# Minibinder variants against a Flavobacterium aspartate/homoserine dehydrogenase NAD-binding domain-containing protein

The target is an aspartate/homoserine dehydrogenase NAD-binding domain-containing protein from Flavobacterium, or possibly one domain of it.

Target sequence: MSIKKINIILFGIESVGSALINQVLKSQENLLQENNLDLRLPIITNSTVAFFEKPTVKNSWEANFMQFAIPFKVEDIIHFVQENKLENLIAVDTTETQEIIQEYFELLQNDFDIISVNPAMETLSADFNVAINAVQKKESKEFKYIKASQKHQPQEILSAIIQLAENPILKIAV

Starting binder: MRRRRRLTPAERRAYREFMREFHGFLARRRKSRRAKRALLRRLRRFRATDAGRNLGYLAEFFEDFVREKLDR

Predicted complex (target, then binder):
């Protein structure tokens, strides 16, 4: 079975986001050996800056972020993944504001699956949820909201990533 | 689906302003016909810009969604 590269684009590095990074890094070897999944974190962001993966830097992710993160817009992320031909894109939103939620439509349109633990989702109207689900279906992508009140969120997020990676939406040729 | 060109700073601001208004409209419990018409006029103006054309089907989707399903 061939190794599948999964590219995680992480929004937010506060408590949940940083714990997820550490969980991914801890699980990488086992997932590669047991599941043939190569989990990567090519982009991690806070609210204003993003670290874009560099091939030769051997530091902790914290040090890399502090030293190399630069101002970004979501468009920069989309162009980076396209220029580097990254596939199997999963955007994980661990932020708590509506700013990233406004980007969900554009991300789905540009080949990202989305896992959201953003509690601002709980304040959105039913009409918003209908709209996001319609776009996800039109793009044949996945959108999943994980409720913020659950105790083991980093582990639940990682499980959702693995589930998406192993069970992609089958595209039917039309 | 389709790769789009980079938006200029002005185009990006216009897109984010439209999205903010769209989210605000969706968040309302009661959506007046006046508010719906105002948003549709704003969207039609946005669709005529280079930024709106660059969004492809997504701009059309937003217009159809507002017109069709949010009249309650």
């Amino acid at each position: 079975m061939s190794i599948k590269k999964i590219n995680i684009i992480l929004f937010g590095i506060e408590s949940v986001g940083s714990a997820l990074i550490n969980q991914v890094l801890k699980s990488q070897e086992n997932l590669l050996q047991e599941n043939n999944l190569d989990l990567r974190l090519p982009i991690i962001t806070n609210s204003t800056v993003a670290f874009f993966e560099k091939p030769t830097v051997k530091n902790s992710w914290e040090a890399n972020f502090m030293q190399f993160a630069i101002p970004f817009k979501v468009e920069d992320i989309i162009h980076f993944v396209q220029e580097n031909k990254l596939e199997n894109l999963i955007a994980v939103d661990t932020t708590e504001t509506q700013e990233i939620i406004q980007e969900y439509f554009e991300l789905l349109q540009n080949d990202f699956d989305i896992i959201s633990v953003n509690p601002a989702m709980e304040t959105l109207s039913a009409d918003f949820n209908v709209a996001i689900n319609a776009v996800q279906k039109k793009e044949s992508k996945e959108f999943k909201y994980i409720k913020a009140s659950q105790k083991h969120q980093p582990q639940e997020i990682l499980s959702a990533i693995i589930q998406l990676a192993e069970n992609p939406i089958l595209k039917i040729a039309v | 689906m389709r790769r789009r060109r980079r938006l200029t700073p002005a185009e990006r601001r216009a897109y984010r302003e439209f999205m903010r208004e769209f989210h605000g409209f969706l968040a309302r419990r009661r959506k007046s016909r006046r508010a719906k018409r105002a948003l549709l006029r704003r969207l039609r103006r946005f669709r005529a810009t280079d930024a709106g054309r660059n969004l492809g089907y997504l701009a059309e989707f937003f217009e159809d969604f507002v017109r069709e399903k949010l009249d309650r």

Structures and outcomes here are computed rather than measured, so every effect on binding is a prediction.

Variant 1. Asparagine goes in place of Tyr57 in the binder's fourth helix. The starting design has no reliable placement on the target, so none of its residues has an assignable partner. The swap is predicted to be tolerated, without benefit. The placement remains uncertain, and the starting design stays the current lead.

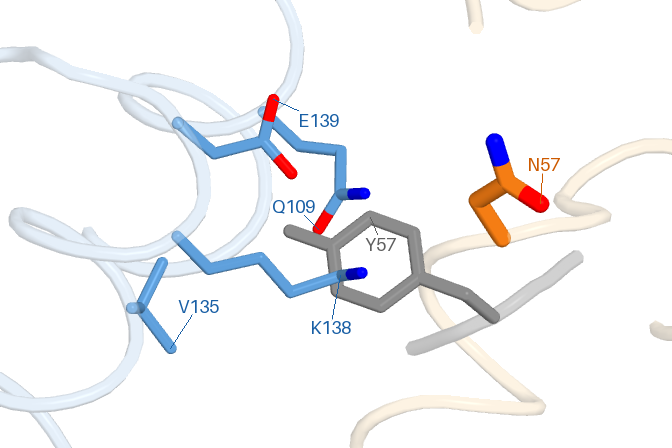
Asparagine in place of binder Tyr57, with the old side chain gray, the new one orange, and target Gln109, Val135, Lys138 and Glu139 blue. In every panel, a dashed line is a polar contact in that particular model; only those that persist from model to model count as bonds in the text.

Variant 2. The binder's first helix takes isoleucine in place of Arg12 and tyrosine in place of Phe22, neither with known contacts. The pair is computed to be unfavorable. No dependable binding mode emerges to explain why.

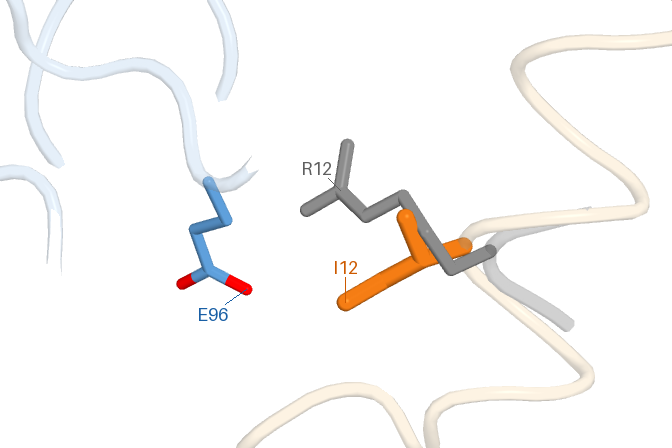
Isoleucine in place of binder Arg12, with target Glu96 and the old binder overlaid on the new pose.

Variant 3. Lysine in place of Met1, at the binder's N terminus, accompanies tyrosine in place of Phe22, again with no established partners. Together they are predicted to destabilize the complex, and the docking stays unresolved. Tyr22 is a suspect because it also appears in variant 2, but neither variant isolates it.

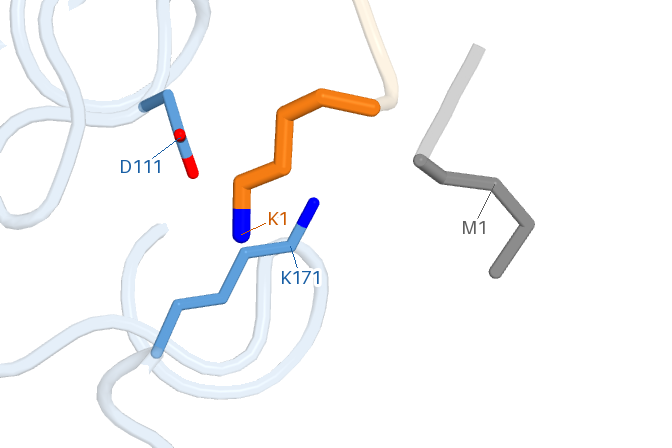
Lysine in place of binder Met1, with target Asp111 and Lys171 and the old binder overlaid on the new pose.

Variant 4. The binder receives histidine in place of Arg6 in its opening loop and serine in place of Arg12 in its first helix. Neither arginine has a defined partner. The predicted effect is neutral: shedding this positive charge does not settle the binder's position, and the swaps are dropped.

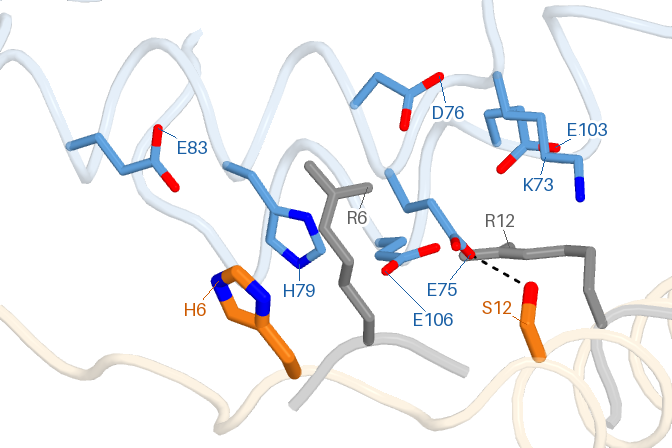
Histidine and serine in place of binder Arg6 and Arg12, with target residues including Glu75, Asp76, His79 and Glu106.

Variant 5. Tyrosine goes in place of Leu70, in the binder's closing loop, where contacts are likewise undefined. The modelled complex is essentially no better or worse. There is still no trustworthy geometry to interpret, and the starting design remains the current lead.

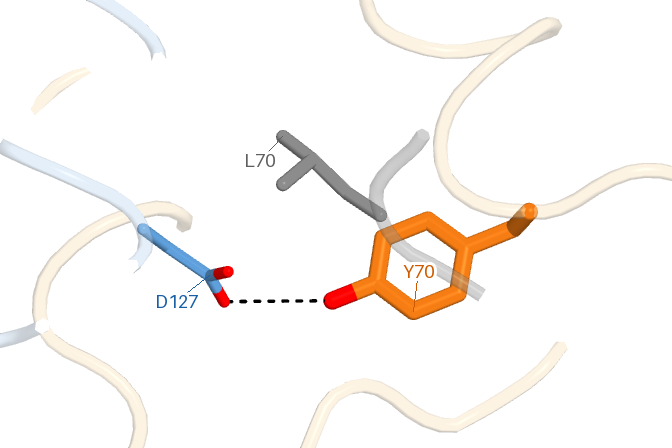
Tyrosine in place of binder Leu70, with target Asp127 and the old binder overlaid on the new pose.

Variant 6. The binder's first helix takes glutamine in place of Ala27, which has no assigned contact. The modelled interface improves, and this becomes the current lead. The binder now has a defined position, with Gln27 resting against target Leu124 and hydrogen bonding to both the backbone and side chain of target Ser125. Glutamine offers reach and an amide that can donate and accept hydrogen bonds, which probably anchors the helix as alanine's methyl group cannot.

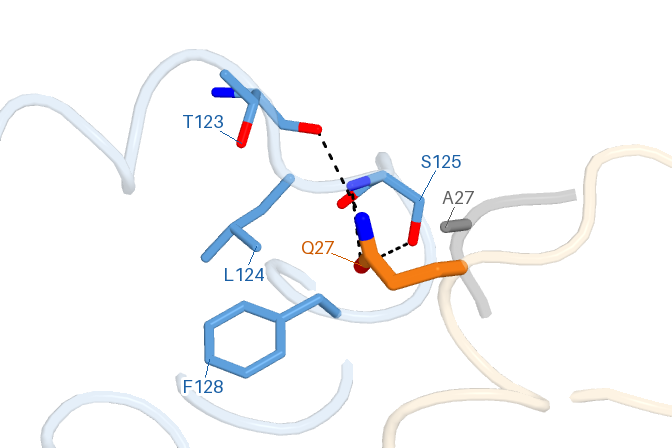
Glutamine in place of binder Ala27, with target Thr123, Leu124, Ser125 and Phe128.

Variant 7. The swaps are serine in place of Gln27, which grips target Leu124 and Ser125, and glycine in place of Tyr57, which lies against target Lys138 and Glu139 and hydrogen bonds to the latter. They are predicted to be severely damaging, and the binder loses its defined position. Serine may be too short for glutamine's bonds, while glycine removes a ring and tends to loosen helices. Either could be responsible.

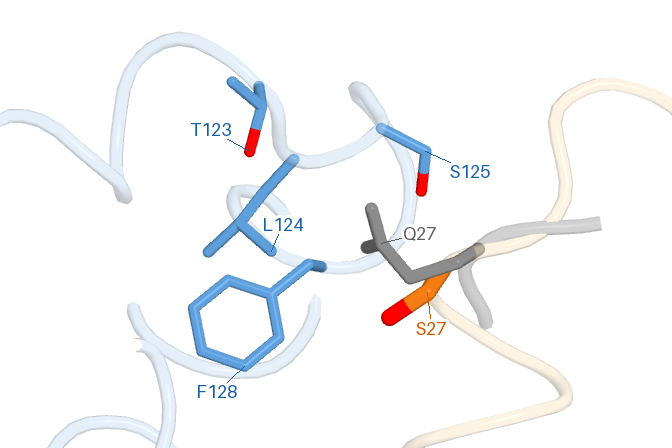
Serine in place of binder Gln27, with target Thr123, Leu124, Ser125 and Phe128.

Variant 8. Tyrosine goes in place of both Arg5, a binder loop residue that grazes target Glu75, and Phe65, which sits on target Val130 and Ala131 from the fourth helix. The modelled interface deteriorates sharply, leaving no reliable docking. An added hydroxyl may suit that nonpolar patch poorly, though the lost arginine could also matter.

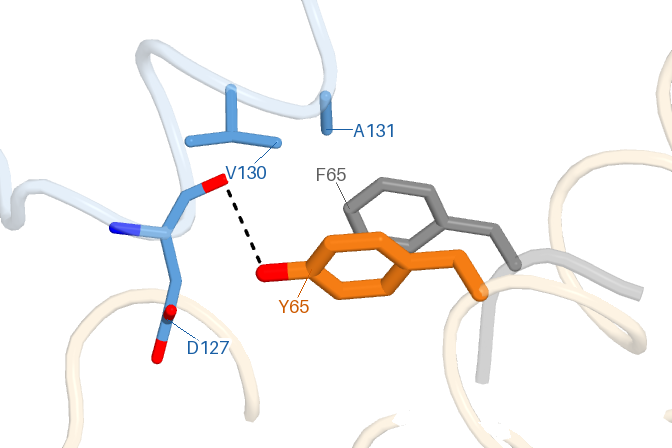
Tyrosine in place of binder Phe65, with target Asp127, Val130 and Ala131.

Variant 9. The binder's fourth helix takes valine in place of Leu58, which touches target Gln109, and asparagine in place of Phe62, which meets target Phe105. This combination is computed to be unfavorable. Val58 still reaches Gln109, but Asn62 finds no lasting partner. Lost aromatic packing is the likelier cause, although valine's weaker preference for helices may contribute.

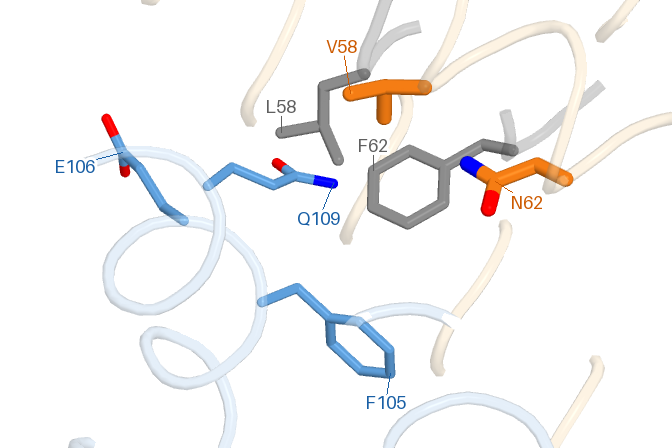
Valine and asparagine in place of binder Leu58 and Phe62, with target Phe105, Glu106 and Gln109.

Variant 10. Glutamate goes in place of Leu26, a first-helix binder residue that nestles against target Asp127 and Phe128 and makes a backbone hydrogen bond to target Ser125. This single swap is predicted to destabilize the complex greatly. No clear binding mode survives, probably because a negative charge beside Asp127 brings repulsion while sacrificing nonpolar contact with Phe128.

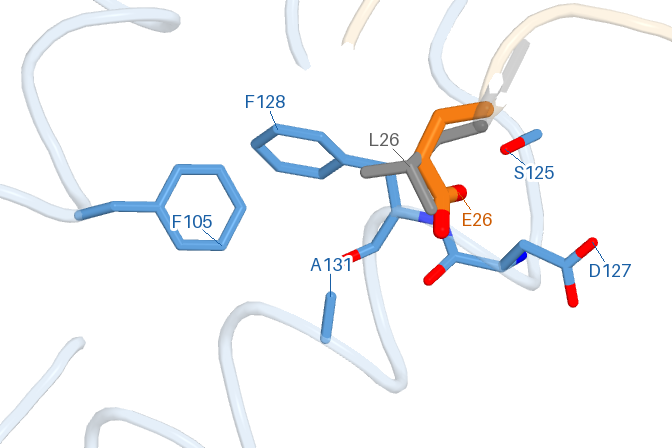
Glutamate in place of binder Leu26, overlaid on the earlier pose, with target residues including Ser125, Asp127 and Phe128.

Variant 11. Asparagine goes in place of binder Arg12, which forms a salt bridge with target Glu75, and isoleucine in place of Gln27, the partner of target Leu124 and Ser125. The pair is predicted to be damaging, and the placement becomes uncertain. Asparagine lacks the charge and isoleucine the hydrogen-bonding side chain of the residue it replaces, so both may carry a cost.

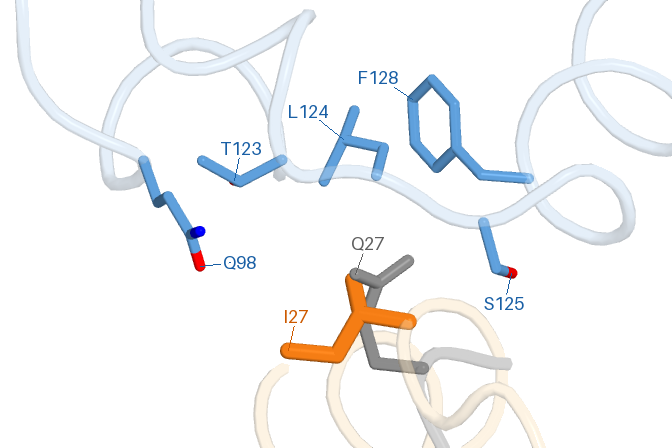
Isoleucine in place of binder Gln27, with target residues including Thr123, Leu124 and Ser125.

Variant 12. The binder takes phenylalanine in place of Arg4, a loop residue salt-bridged to target Glu106, and aspartate in place of Tyr57, which engages target Lys138 and Glu139. The modelled interface deteriorates. Phe4 only brushes target Gln109 and Asn110, and Asp57 scarcely reaches Lys138. Losing interactions with both target glutamates plausibly explains the decline, but the shares cannot be separated.

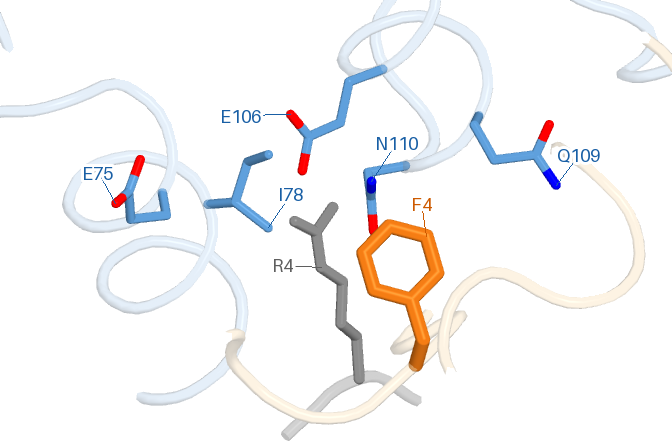
Phenylalanine in place of binder Arg4, with target residues including Glu106, Gln109 and Asn110.

Variant 13. Phenylalanine in place of Gln27, beside target Leu124 and Ser125, comes with threonine in place of Leu58, beside target Gln109. The result is computed to be unfavorable, with no dependable docking. The ring cannot reproduce the amide's hydrogen bonds, and threonine may weaken the binder's fourth helix. Variant 6 remains the current lead.

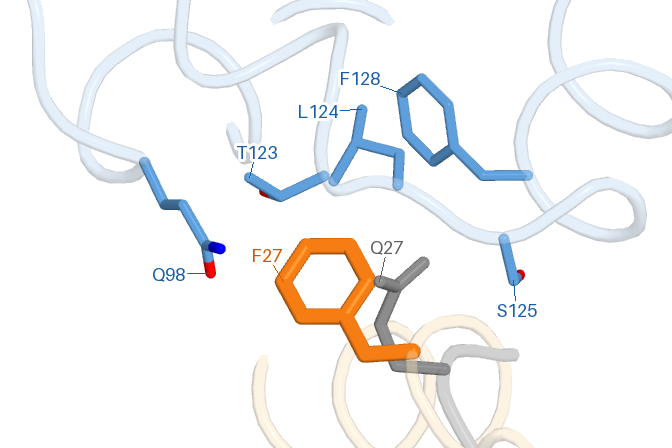
Phenylalanine in place of binder Gln27, with target residues including Leu124, Ser125 and Phe128.

Variant 14. Leucine goes in place of Phe18, a first-helix binder residue with no consistent target contact, and phenylalanine in place of Leu70, which leans on target Asp127. The pair is predicted to be advantageous, and both swaps join Gln27 in the current lead. Leu18 still lacks a regular partner, and Phe70 keeps the Asp127 contact. Elsewhere, binder His23 gains target Phe105, and binder Leu58 picks up target Glu106 as binder Tyr15 loses it. This suggests a small resettling, but the contacts do not reveal which swap helps.

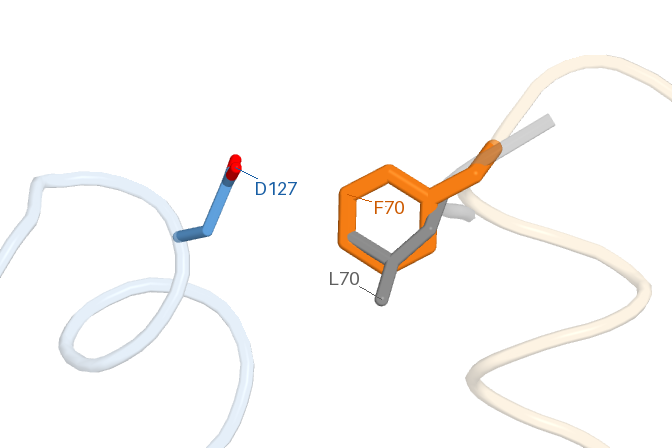
Phenylalanine in place of binder Leu70, with target Asp127.

Variant 15. Tyrosine goes in place of Leu7, a binder loop residue with a backbone hydrogen bond to target Glu75, and histidine in place of Gln27, which now bonds to the backbone of target Thr123 as well as to Ser125. A large destabilization is predicted, and the binder can no longer be placed reliably. Histidine can hydrogen bond but may lack glutamine's reach and flexibility. The bulkier Tyr7 could also interfere.

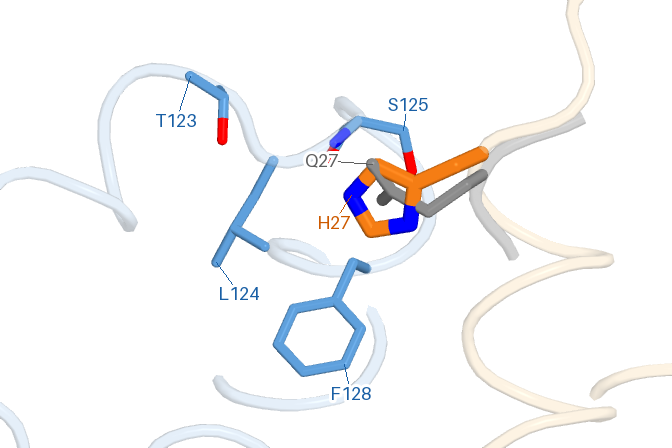
Histidine in place of binder Gln27, with target Thr123, Leu124, Ser125 and Phe128.

Variant 16. The binder's first helix takes tyrosine in place of both Arg16, salt-bridged to target Glu103, and Leu26, which contacts target Ser125, Asp127 and Phe128. These swaps are computed to be strongly unfavorable, and the binding mode dissolves. The missing charge pair, crowding by a ring in leucine's space, or both could account for this.

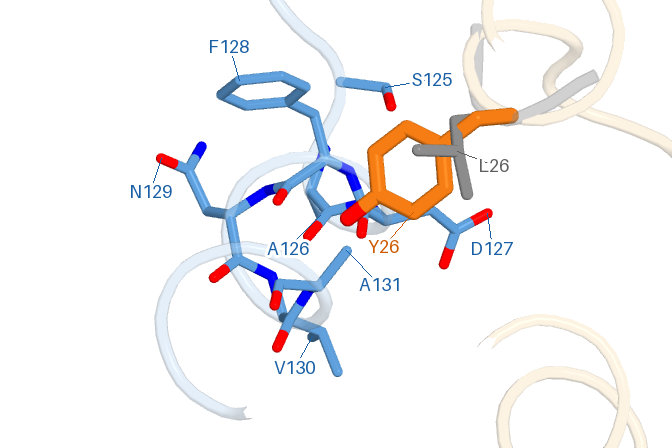
Tyrosine in place of binder Leu26, overlaid on the earlier pose, with target residues including Ser125, Asp127 and Phe128.

Variant 17. Phenylalanine goes in place of binder Leu58, which touches target Phe105, Glu106 and Gln109 and makes a backbone hydrogen bond to Gln109. The swap is predicted to be tolerated but brings no gain, so it is not kept. Phe58 touches only Gln109. Binder Leu26 and Phe61 gain target Ala131 and Lys138 respectively, while binder Arg6 loses target Glu75, and these changes may roughly cancel.

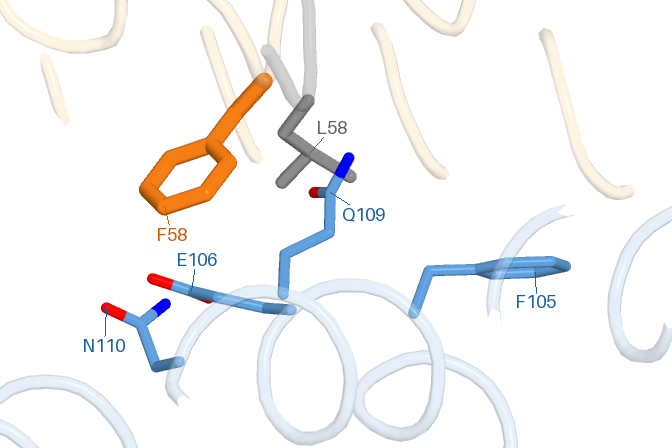
Phenylalanine in place of binder Leu58, with target Phe105, Glu106, Gln109 and Asn110.

Variant 18. The binder's first helix takes phenylalanine in place of His23, which lies against target Gln102, Phe105 and Phe128. This swap is predicted to stabilize the complex and enters the current lead. Phe23 keeps Gln102 and Phe128, gives up Phe105, and adds target Gln98 and Leu124. A nonpolar ring probably suits this partly hydrophobic site better than an imidazole. Binder Arg4 and Leu55 also gain contact with target Gln109, and binder Leu58 with target Val135, while binder Lys31 loses its packing against target Asp127.

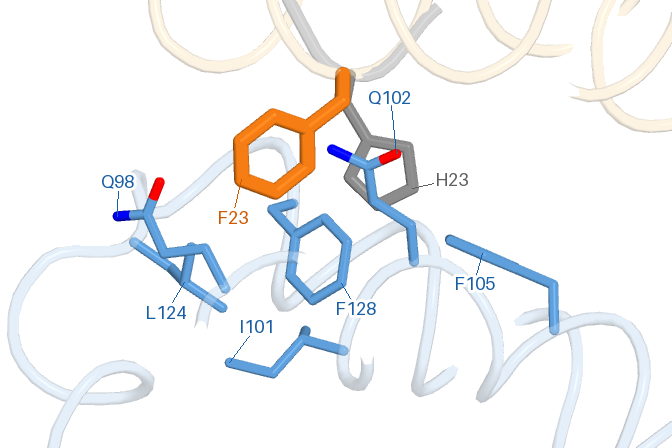
Phenylalanine in place of binder His23, with target Gln98, Ile101, Gln102, Phe105, Leu124 and Phe128.

The best design overall is variant 18, which differs from the start by Leu18, Phe23, Gln27 and Phe70. It is computed to be far more favorable than the starting design, and its interface is modelled with confidence.

Final binder: MRRRRRLTPAERRAYRELMREFFGFLQRRRKSRRAKRALLRRLRRFRATDAGRNLGYLAEFFEDFVREKFDR

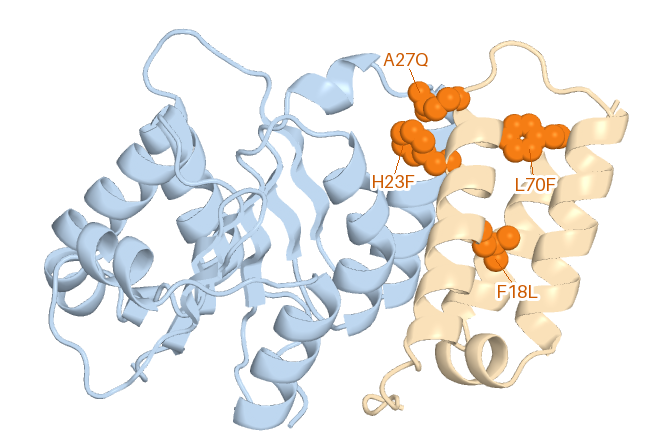
The whole final complex, with the target pale blue, the binder pale orange, and side chains that differ from the start as orange spheres.

The predictions favor a binder anchored at the target's Thr123 to Phe128 stretch, where single swaps give the clearest evidence. Binder position 27 wants glutamine, whose amide bonds to target Thr123 and Ser125. Position 26 suits leucine against target Asp127 and Phe128, and position 23 a nonpolar ring against target Leu124 and Phe128.

Evidence for the surrounding contacts rests mostly on the model and on paired swaps. It favors hydrophobic side chains at binder positions 19, 58 and 62 around target Phe105, with leucine or phenylalanine acceptable at 58, and binder Phe61 and Phe65 along target Val130, Ala131, Ala134 and Val135. Binder Tyr57 and Phe70 add packing against target Lys138 and Asp127. Positive binder residues complement the target's acids: Arg6 pairs with Asp76, Arg12 with Glu75 and Glu106, Arg16 with Glu103, and Lys31 with Asp127.

The predictions argue most directly against a negative charge at binder position 26. With less certainty, because each comes with a second swap, they also disfavor tyrosine at 26, any tested replacement of Gln27, added polarity at 62 or 65, glycine or aspartate at 57, and removal of the salt-bridging arginines.